The site on this PepSY domain-containing protein from Burkholderiales poses a mixed chemical problem. Nonpolar side chains lie among glutamines and exposed backbone, so an antibody must cover greasy surface while satisfying the polar groups it buries.

Target sequence: MLAMLLATTGLAALSLWPATSDAGDNDHELARQALRQGQVLPLRTVLDQVEQQYQGQVIKVEFDREDGRFVYEIRLLQNDGKVVKLEIDASNGSLISMKRKK

Starting antibody Fv: VH: QVQLVQSGAEVKKPGASVKVSCKASGYNFELAAINWMRQAPGQGLEWMGWILPFFDTPTYADKFQGRVTFTLDTSISTAYMELSRLRSDDTAVYYCARDVPIGGRFDYWGQGTLVTVSS VL: DVVMTQSPLSLPVTLGQPASISCRSSQSLQTSRRNSLLHWYLQKPGQSPQLLIYLASNRASGVPDRFSGSGSGTDFTLKISRVEAEDVGVYYCMQALRPPYTFGQGTKLEIK

The two are predicted to dock like this:
Amino acid sequence: MLAMLLATTGLAALSLWPATSDAGDNDHELARQALRQGQVLPLRTVLDQVEQQYQGQVIKVEFDREDGRFVYEIRLLQNDGKVVKLEIDASNGSLISMKRKK
Amino acid sequence: QVQLVQSGAEVKKPGASVKVSCKASGYNFELAAINWMRQAPGQGLEWMGWILPFFDTPTYADKFQGRVTFTLDTSISTAYMELSRLRSDDTAVYYCARDVPIGGRFDYWGQGTLVTVSS
Amino acid sequence: DVVMTQSPLSLPVTLGQPASISCRSSQSLQTSRRNSLLHWYLQKPGQSPQLLIYLASNRASGVPDRFSGSGSGTDFTLKISRVEAEDVGVYYCMQALRPPYTFGQGTKLEIK
């Protein structure tokens, strides 16, 4: 229950996952600050639109900083059971990459 | 520089079909949906549907289902909209627009293609 | 379908004065947080529409800061703090919560 509540409270996926490859101890504070300053789209909005537009369910989310920009990394379970990894520019919602995963 | 360039104006008779092209440049064509809208003279905007190149799967507004077909030629980064069994009330300017995949935001639009349907 | 209703449909404004356009949806456009899937477009005379505001309140790239959007749920407002001649055109709100995406009727802004 507590883990599910944390996972469903917006940036919960970011709070449950420690820093990414370029992250220090304050990655969660960097994400929080980016959201407050309007540097990124709200995570729940991104997730809702990804599920609608790509016809699947989000099963994993990571927030990262890559090449000087904020990125949402999203794993999407499609209706046929395949998993697709999306990288979304968090500032504007553009798709950076899409790859099939095992 | 993102750009969408549409084919030229068309004059058609009722019952015919029209195919409008939308050539994209300045971005990775497979990573953004192409949406189609139309605007009858002196009227507002009407969404017709989208096609997402990565999945090659169109979605049509119910109003146009059965009369409209969206296709792609990814080798030339071009989307097509074909509307069949034309009627006089299909007279409109038809637009393609790039959808930033999150949020249905049309950040770049083609210049529009006037289709006139008259006897 | 979600019905979008704009008011006023015609908006004559004196240069340099503020303008305000209302948009209402027949259903809430609010997501699970405080965001609403509502966008604003401007169609200048003889041009294609251009994105002004996305997610109710975010200015698109290159849009002057005299444009602002606000509202949530079913009630939304576009404001122009000081109207300039280049602001003439038809303003549309659009919901992007679910297909079919639907536009308001448009508000024609003109200089008196």
């Amino acid at each position: 229950m507590l883990a599910m509540l944390l996972a469903t409270t917006g940036l919960a996926a970011l709070s449950l996952w420690p820093a990414t490859s370029d992250a220090g101890d304050n990655d969660h504070e960097l994400a929080r600050q980016a959201l407050r300053q309007g540097q990124v789209l709200p995570l729940r909005t991104v997730l809702d639109q990804v599920e609608q537009q790509y016809q699947g369910q989000v099963i994993k989310v990571e927030f990262d900083r890559e090449d000087g920009r904020f990125v949402y990394e999203i794993r999407l379970l499609q209706n046929d059971g395949k998993v697709v990894k999306l990288e979304i520019d968090a500032s504007n919602g553009s798709l950076i990459s899409m790859k099939r995963k095992k | 520089q993102v750009q969408l360039v549409q084919s030229g104006a068309e004059v058609k008779k009722p019952g015919a079909s029209v195919k409008v092209s939308c050539k994209a440049s300045g971005y990775n064509f497979e990573l953004a949906a192409i949406n189609w809208m139309r605007q009858a003279p002196g009227q507002g905007l009407e969404w017709m549907g989208w096609i997402l190149p990565f999945f090659d799967t169109p979605t049509y507004a119910d109003k146009f289902q059965g009369r409209v077909t969206f296709t792609l030629d990814t080798s030339i980064s071009t989307a097509y909209m074909e509307l069949s069994r034309l009627r006089s009330d299909d007279t409109a300017v038809y637009y393609c627009a790039r959808d930033v995949p999150i949020g249905g935001r049309f950040d770049y639009w083609g210049q529009g293609t006037l289709v006139t349907v008259s006897s | 379908d979600v019905v979008m209703t704009q008011s006023p449909l015609s908006l004559p404004v004196t240069l340099g004065q503020p303008a305000s356009i209302s948009c209402r949806s027949s259903q809430s456009l609010q997501t699970s947080r405080r965001n609403s899937l509502l966008h604003w477009y401007l169609q200048k005379p003889g041009q294609s529409p251009q994105l002004l505001i996305y997610l109710a309140s975010n200015r698109a790239s290159g849009v002057p800061d005299r444009f602002s959007g606000s509202g949530s749920g079913t009630d939304f407002t576009l404001k122009i703090s000081r109207v300039e001649a280049e602001d003439v055109g038809v303003y549309y709100c659009m919901q992007a919560l679910r297909p079919p995406y639907t536009f308001g009727q448009g508000t024609k802004l003109e200089i008196k």

All structures here are computed, and the binding outcomes are predictions drawn from them, not measurements. Numbering runs sequentially along each chain. Antibody residues are marked heavy or light, and unmarked residues belong to the target. The starting design is the first lead.

## Round 1: heavy G103R

Heavy G103, in CDR-H3, hydrogen-bonds through its backbone to target Q49. After heavy G103R, the predicted affinity is lower, and the lead stands. The variant cannot be placed reliably, but a long side chain plausibly crowds this close backbone approach.

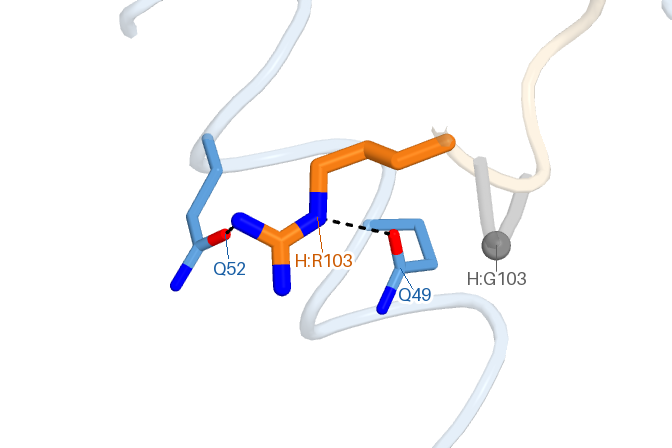
Heavy G103R near target Q49 and Q52, with the old residue gray, the new one orange and target residues blue. Each close-up shows one of several predicted models, with close polar atoms joined by dashes; a bond that most other predictions lack is treated as absent in the text.

## Round 2: heavy F54I

In CDR-H2, heavy F54 rests against target M98. Following heavy F54I, the target is expected to be bound worse than by the current lead, so phenylalanine stays. No dependable pose emerges; perhaps isoleucine, branching close to the backbone, fits poorly.

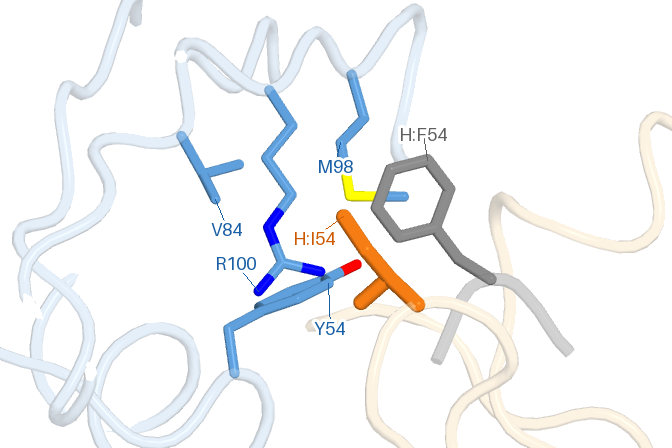
Heavy F54I beside target Y54, V84, M98 and R100.

## Round 3: heavy F55L + light S32N

Heavy F55 lies against target Y54, Q78 and M98, while light S32 grazes D48. Relative to the current lead, the pair makes the modelled interaction neither stronger nor weaker, and is dropped. The leucine keeps only Y54, and the asparagine brushes P42 and R44. Added packing elsewhere, on L41 and N92, may compensate.

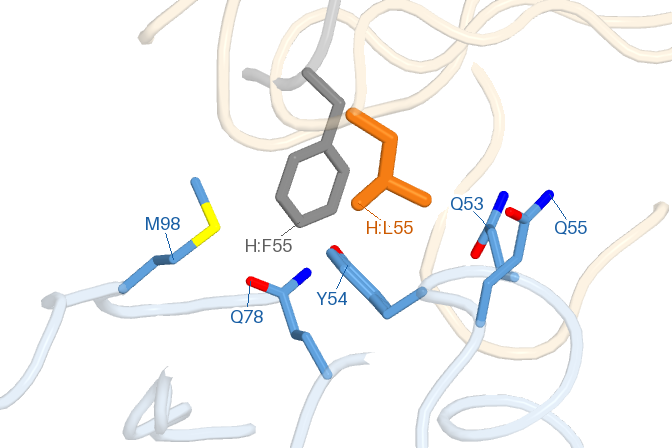
Heavy F55L beside target Y54, Q78 and M98.

## Round 4: heavy I102Q

Heavy I102, in CDR-H3, nestles against target V46, Q49 and G93. The binder with heavy I102Q should bind less avidly than the current lead, which stays. Its pose is uncertain, but burying an amide in this largely nonpolar spot is probably costly.

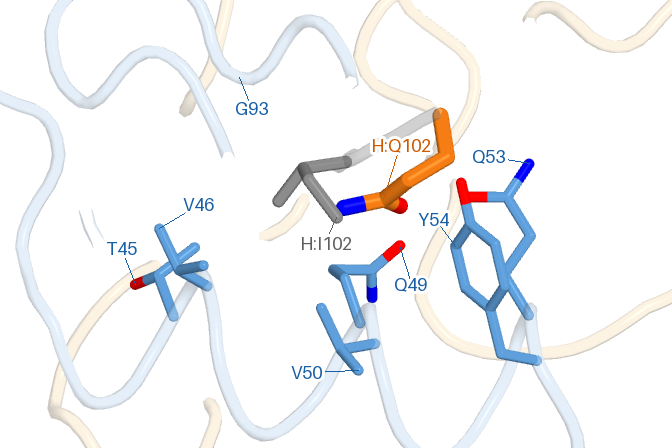
Heavy I102Q, laid onto the earlier design's pose, near target V46, Q49 and G93.

## Round 5: light Y54D

Light Y54, a framework residue, just reaches target L41. The replacement is predicted to be roughly neutral for affinity and is not kept. Aspartate finds no steady partner, while light T31 gains a hydrogen bond to T45. The ring apparently contributes little.

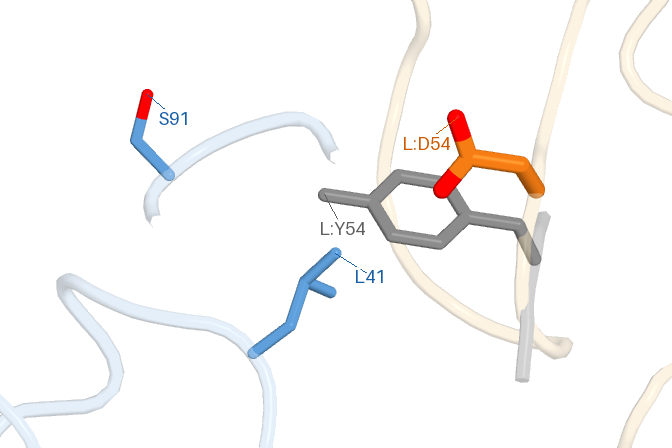
Light Y54D near target L41 and S91.

## Round 6: heavy D99Q + light T31L

Heavy D99 skims target Q53, and light T31, in CDR-L1, skims T45 and D48. After both replacements, the computed affinity is higher, and this becomes the current lead.

Heavy Q99 remains marginal, but light L31 packs against T45 and heavy I102 adds L41. Light L37 loses Q49, and light L97 its hydrogen bond to Q52. Better nonpolar cover of the target helix or removal of a charge could be responsible; the two are not separated.

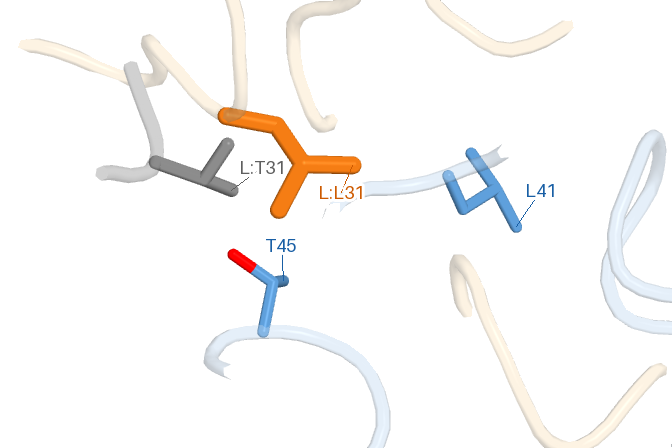
Light T31L near target L41 and T45, with the old binder laid onto the new pose.

## Round 7: heavy I102S

Heavy I102 now contacts target L41, V46, Q49, I88 and G93, with a backbone-to-backbone hydrogen bond to G93. Following heavy I102S, the target is predicted to be bound far worse, so isoleucine stays. There is no trustworthy pose, but serine, polar like glutamine and much smaller, would likely leave this hollow unfilled.

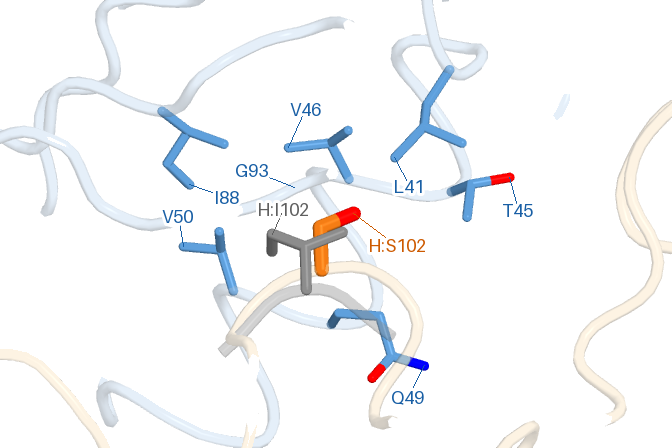
Heavy I102S among target L41, V46, Q49, I88 and G93.

## Round 8: heavy F55N + heavy Q99H

Heavy F55 leans on target Y54 and Q78, and heavy Q99 grazes Q53. Relative to the current lead, the pair makes the predicted interaction stronger, and both are carried forward.

Neither new side chain makes more than glancing contact. Elsewhere, heavy E30 forms a salt bridge with R100, heavy F54 reaches Q78, and heavy P101 trades packing against Y54 for a backbone hydrogen bond to Q53. The loops may be settling differently, but neither replacement can be credited alone.

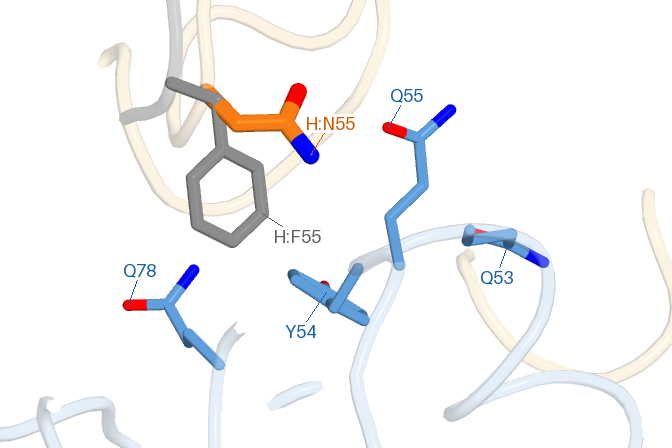
Heavy F55N beside target Q53, Y54, Q55 and Q78.

## Round 9: heavy P101G

Besides bonding to target Q53, heavy P101 sits against L95. The binder with heavy P101G should bind more avidly, and it takes the lead. Glycine keeps the hydrogen bond but gives up L95, and heavy F54 leaves Q78. Meanwhile heavy I102 gains V50, and CDR-L3 engages Q49 and Q52. A freer backbone probably lets CDR-H3 seat more closely.

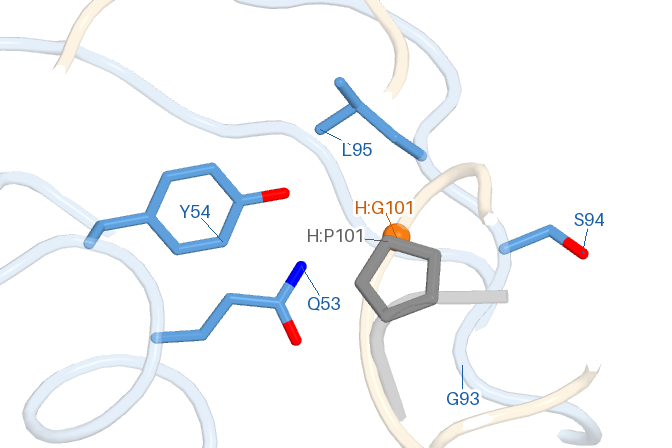
Heavy P101G near target Q53, Y54 and L95.

## Round 10: heavy T59V + heavy G101P

Heavy T59 brushes target Q55, and heavy G101 bonds to Q53. Together the replacements reduce the predicted affinity, and neither is kept. Valine makes no lasting contact; proline regains L95, but heavy I102 loses V50 and packing around N92 recedes. This fits a preference for glycine, although valine may share the blame.

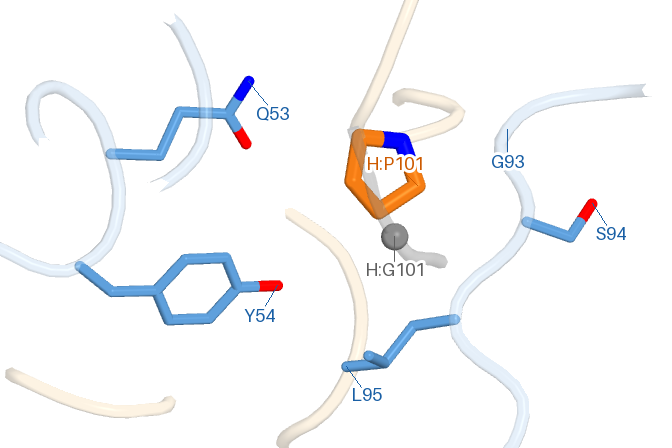
Heavy G101P near target Q53, Y54 and L95.

## Round 11: heavy F54E + light P99L

Heavy F54 lies across target M98 and R100, and light P99 meets Q52. After this pair, the expected affinity is about the same, leaving the lead unchanged. Glutamate retains M98, hydrogen-bonds to Q78 and forms a salt bridge with R100, while leucine retains Q52. The polar bonds may offset losing the ring.

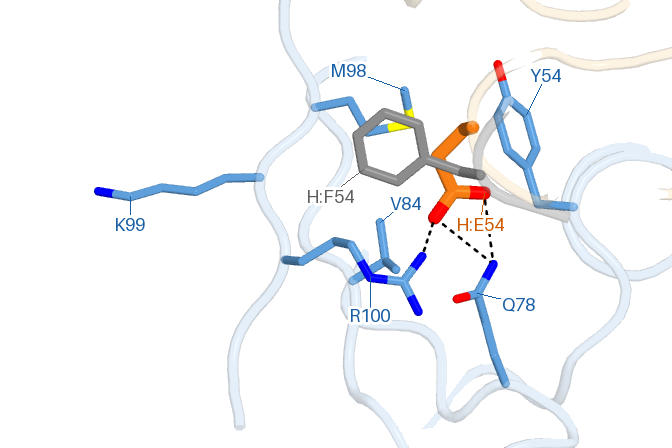
Heavy F54E beside target Q78, M98 and R100.

## Round 12: heavy N55F

Heavy N55 by now packs against target Y54 and Q55 and hydrogen-bonds to Q78 and the Q53 backbone. Following heavy N55F, the target should be bound better, and the restored phenylalanine joins the lead.

The ring keeps the packing without those hydrogen bonds. New backbone bonds link heavy G101 to Y54 and light L97 to Q52, though contacts with L95 and P42 lapse. Aromatic cover seems worth more in this setting, which hints that histidine drove the gain in round 8.

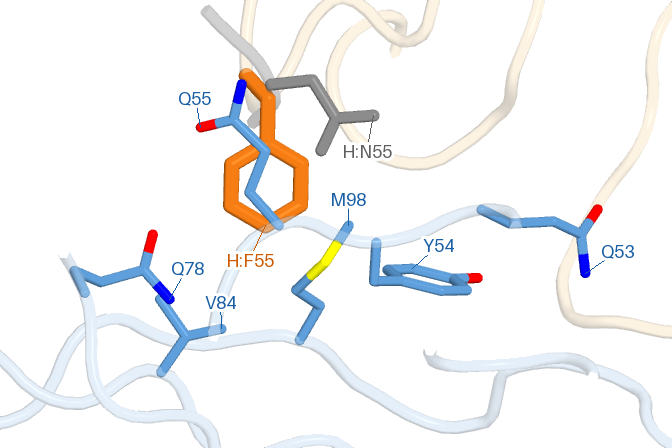
Heavy N55F beside target Q53, Y54, Q55 and Q78.

## Round 13: heavy F54Y + light R98S

Heavy F54 touches target V84, M98 and R100, its backbone bonding to R100; light R98 grazes Q52. Relative to the current lead, the pair makes the modelled interaction weaker and is set aside. Tyrosine holds only M98, and serine stays marginal. The added hydroxyl may displace the ring, though its effect is not isolated.

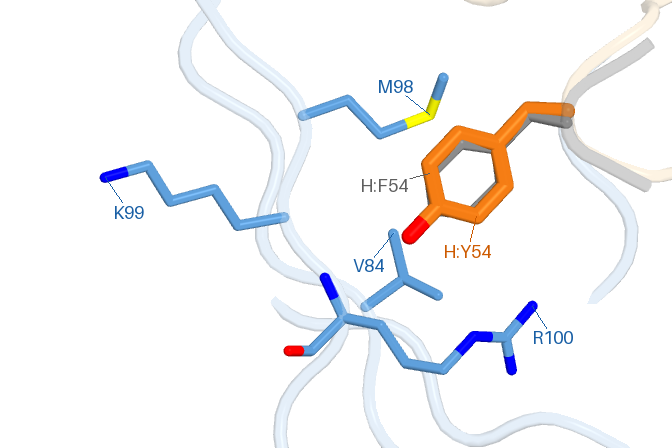
Heavy F54Y beside target V84, M98 and R100.

## Round 14: heavy R105P

Heavy R105 lies along target N92, hydrogen-bonding to its backbone and to S94. The binder with heavy R105P should bind far less avidly than the current lead, so arginine stays. Proline makes no stable contact, and neighbouring heavy V100 and heavy G101 lose L95 and Y54 respectively. It cannot donate hydrogen bonds and probably distorts CDR-H3 too.

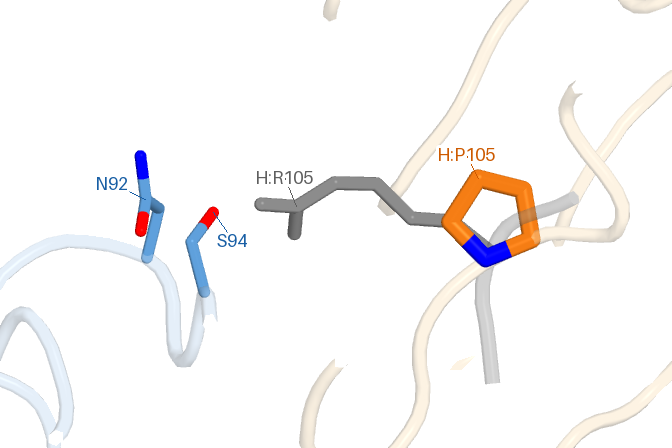
Heavy R105P near target N92 and S94.

## Round 15: heavy F54L + light R34L

Heavy F54 still spans target V84, M98 and R100, while light R34 bonds to the Q37 backbone and rests on G38. The replacements sharply reduce the computed affinity and are discarded. Heavy L54 keeps only M98, light L34 scarcely reaches its loop, and heavy T57 loses its bond to Q55. Loosening two separate parts of the interface may explain the size of the drop.

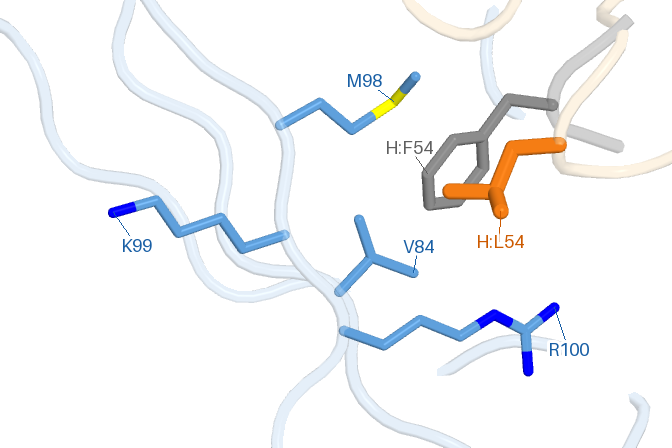
Heavy F54L beside target V84, M98 and R100.

## Round 16: light L31V

Light L31 sits against target T45. After light L31V, the predicted affinity is higher, and valine is kept. It touches the same residue, so the contacts do not explain the gain.

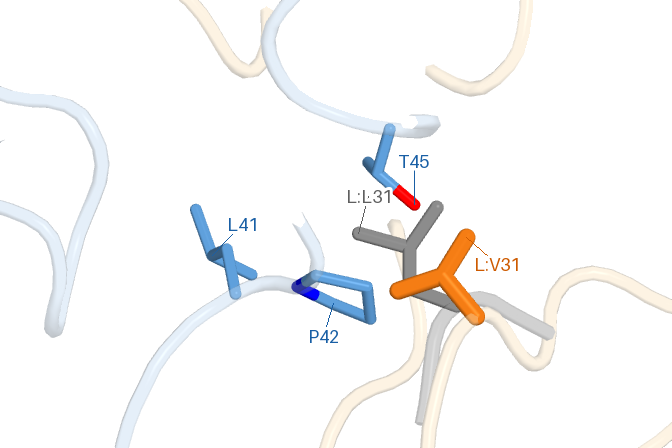
Light L31V near target L41, P42 and T45.

## The best design and what the target favors

The round 16 design ranks highest, with predicted binding far better than the start, from which it differs by heavy D99H + heavy P101G + light T31V.

Final sequence: VH: QVQLVQSGAEVKKPGASVKVSCKASGYNFELAAINWMRQAPGQGLEWMGWILPFFDTPTYADKFQGRVTFTLDTSISTAYMELSRLRSDDTAVYYCARHVGIGGRFDYWGQGTLVTVSS VL: DVVMTQSPLSLPVTLGQPASISCRSSQSLQVSRRNSLLHWYLQKPGQSPQLLIYLASNRASGVPDRFSGSGSGTDFTLKISRVEAEDVGVYYCMQALRPPYTFGQGTKLEIK

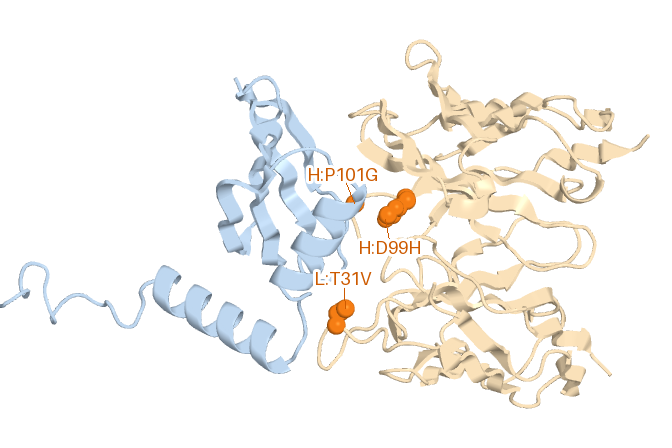
The final complex, with the target pale blue, the binder pale orange and side chains that differ from the start as orange spheres.

The predictions favor an interface built around CDR-H3. Heavy I102 supplies nonpolar bulk against target V46, V50 and I88. Flanking it, heavy G101 and heavy G103 offer backbone hydrogen bonds to Q53, Y54 and Q49, while heavy R105 bonds to N92 and S94. Heavy H99 bonds to Q53, although it is never tested alone.

Around this core, the models prefer phenylalanine at heavy 54 and 55, covering target Y54, V84 and M98, and a compact nonpolar valine at light 31 against T45. In paired replacements, glutamate at heavy 54 and leucine at heavy 55 appear tolerable. The predictions argue against polar residues at heavy 102, arginine at heavy 103, proline at heavy 101 or 105, and isoleucine at heavy 54. With less certainty, they also disfavor leucine or tyrosine at heavy 54 and the loss of light R34.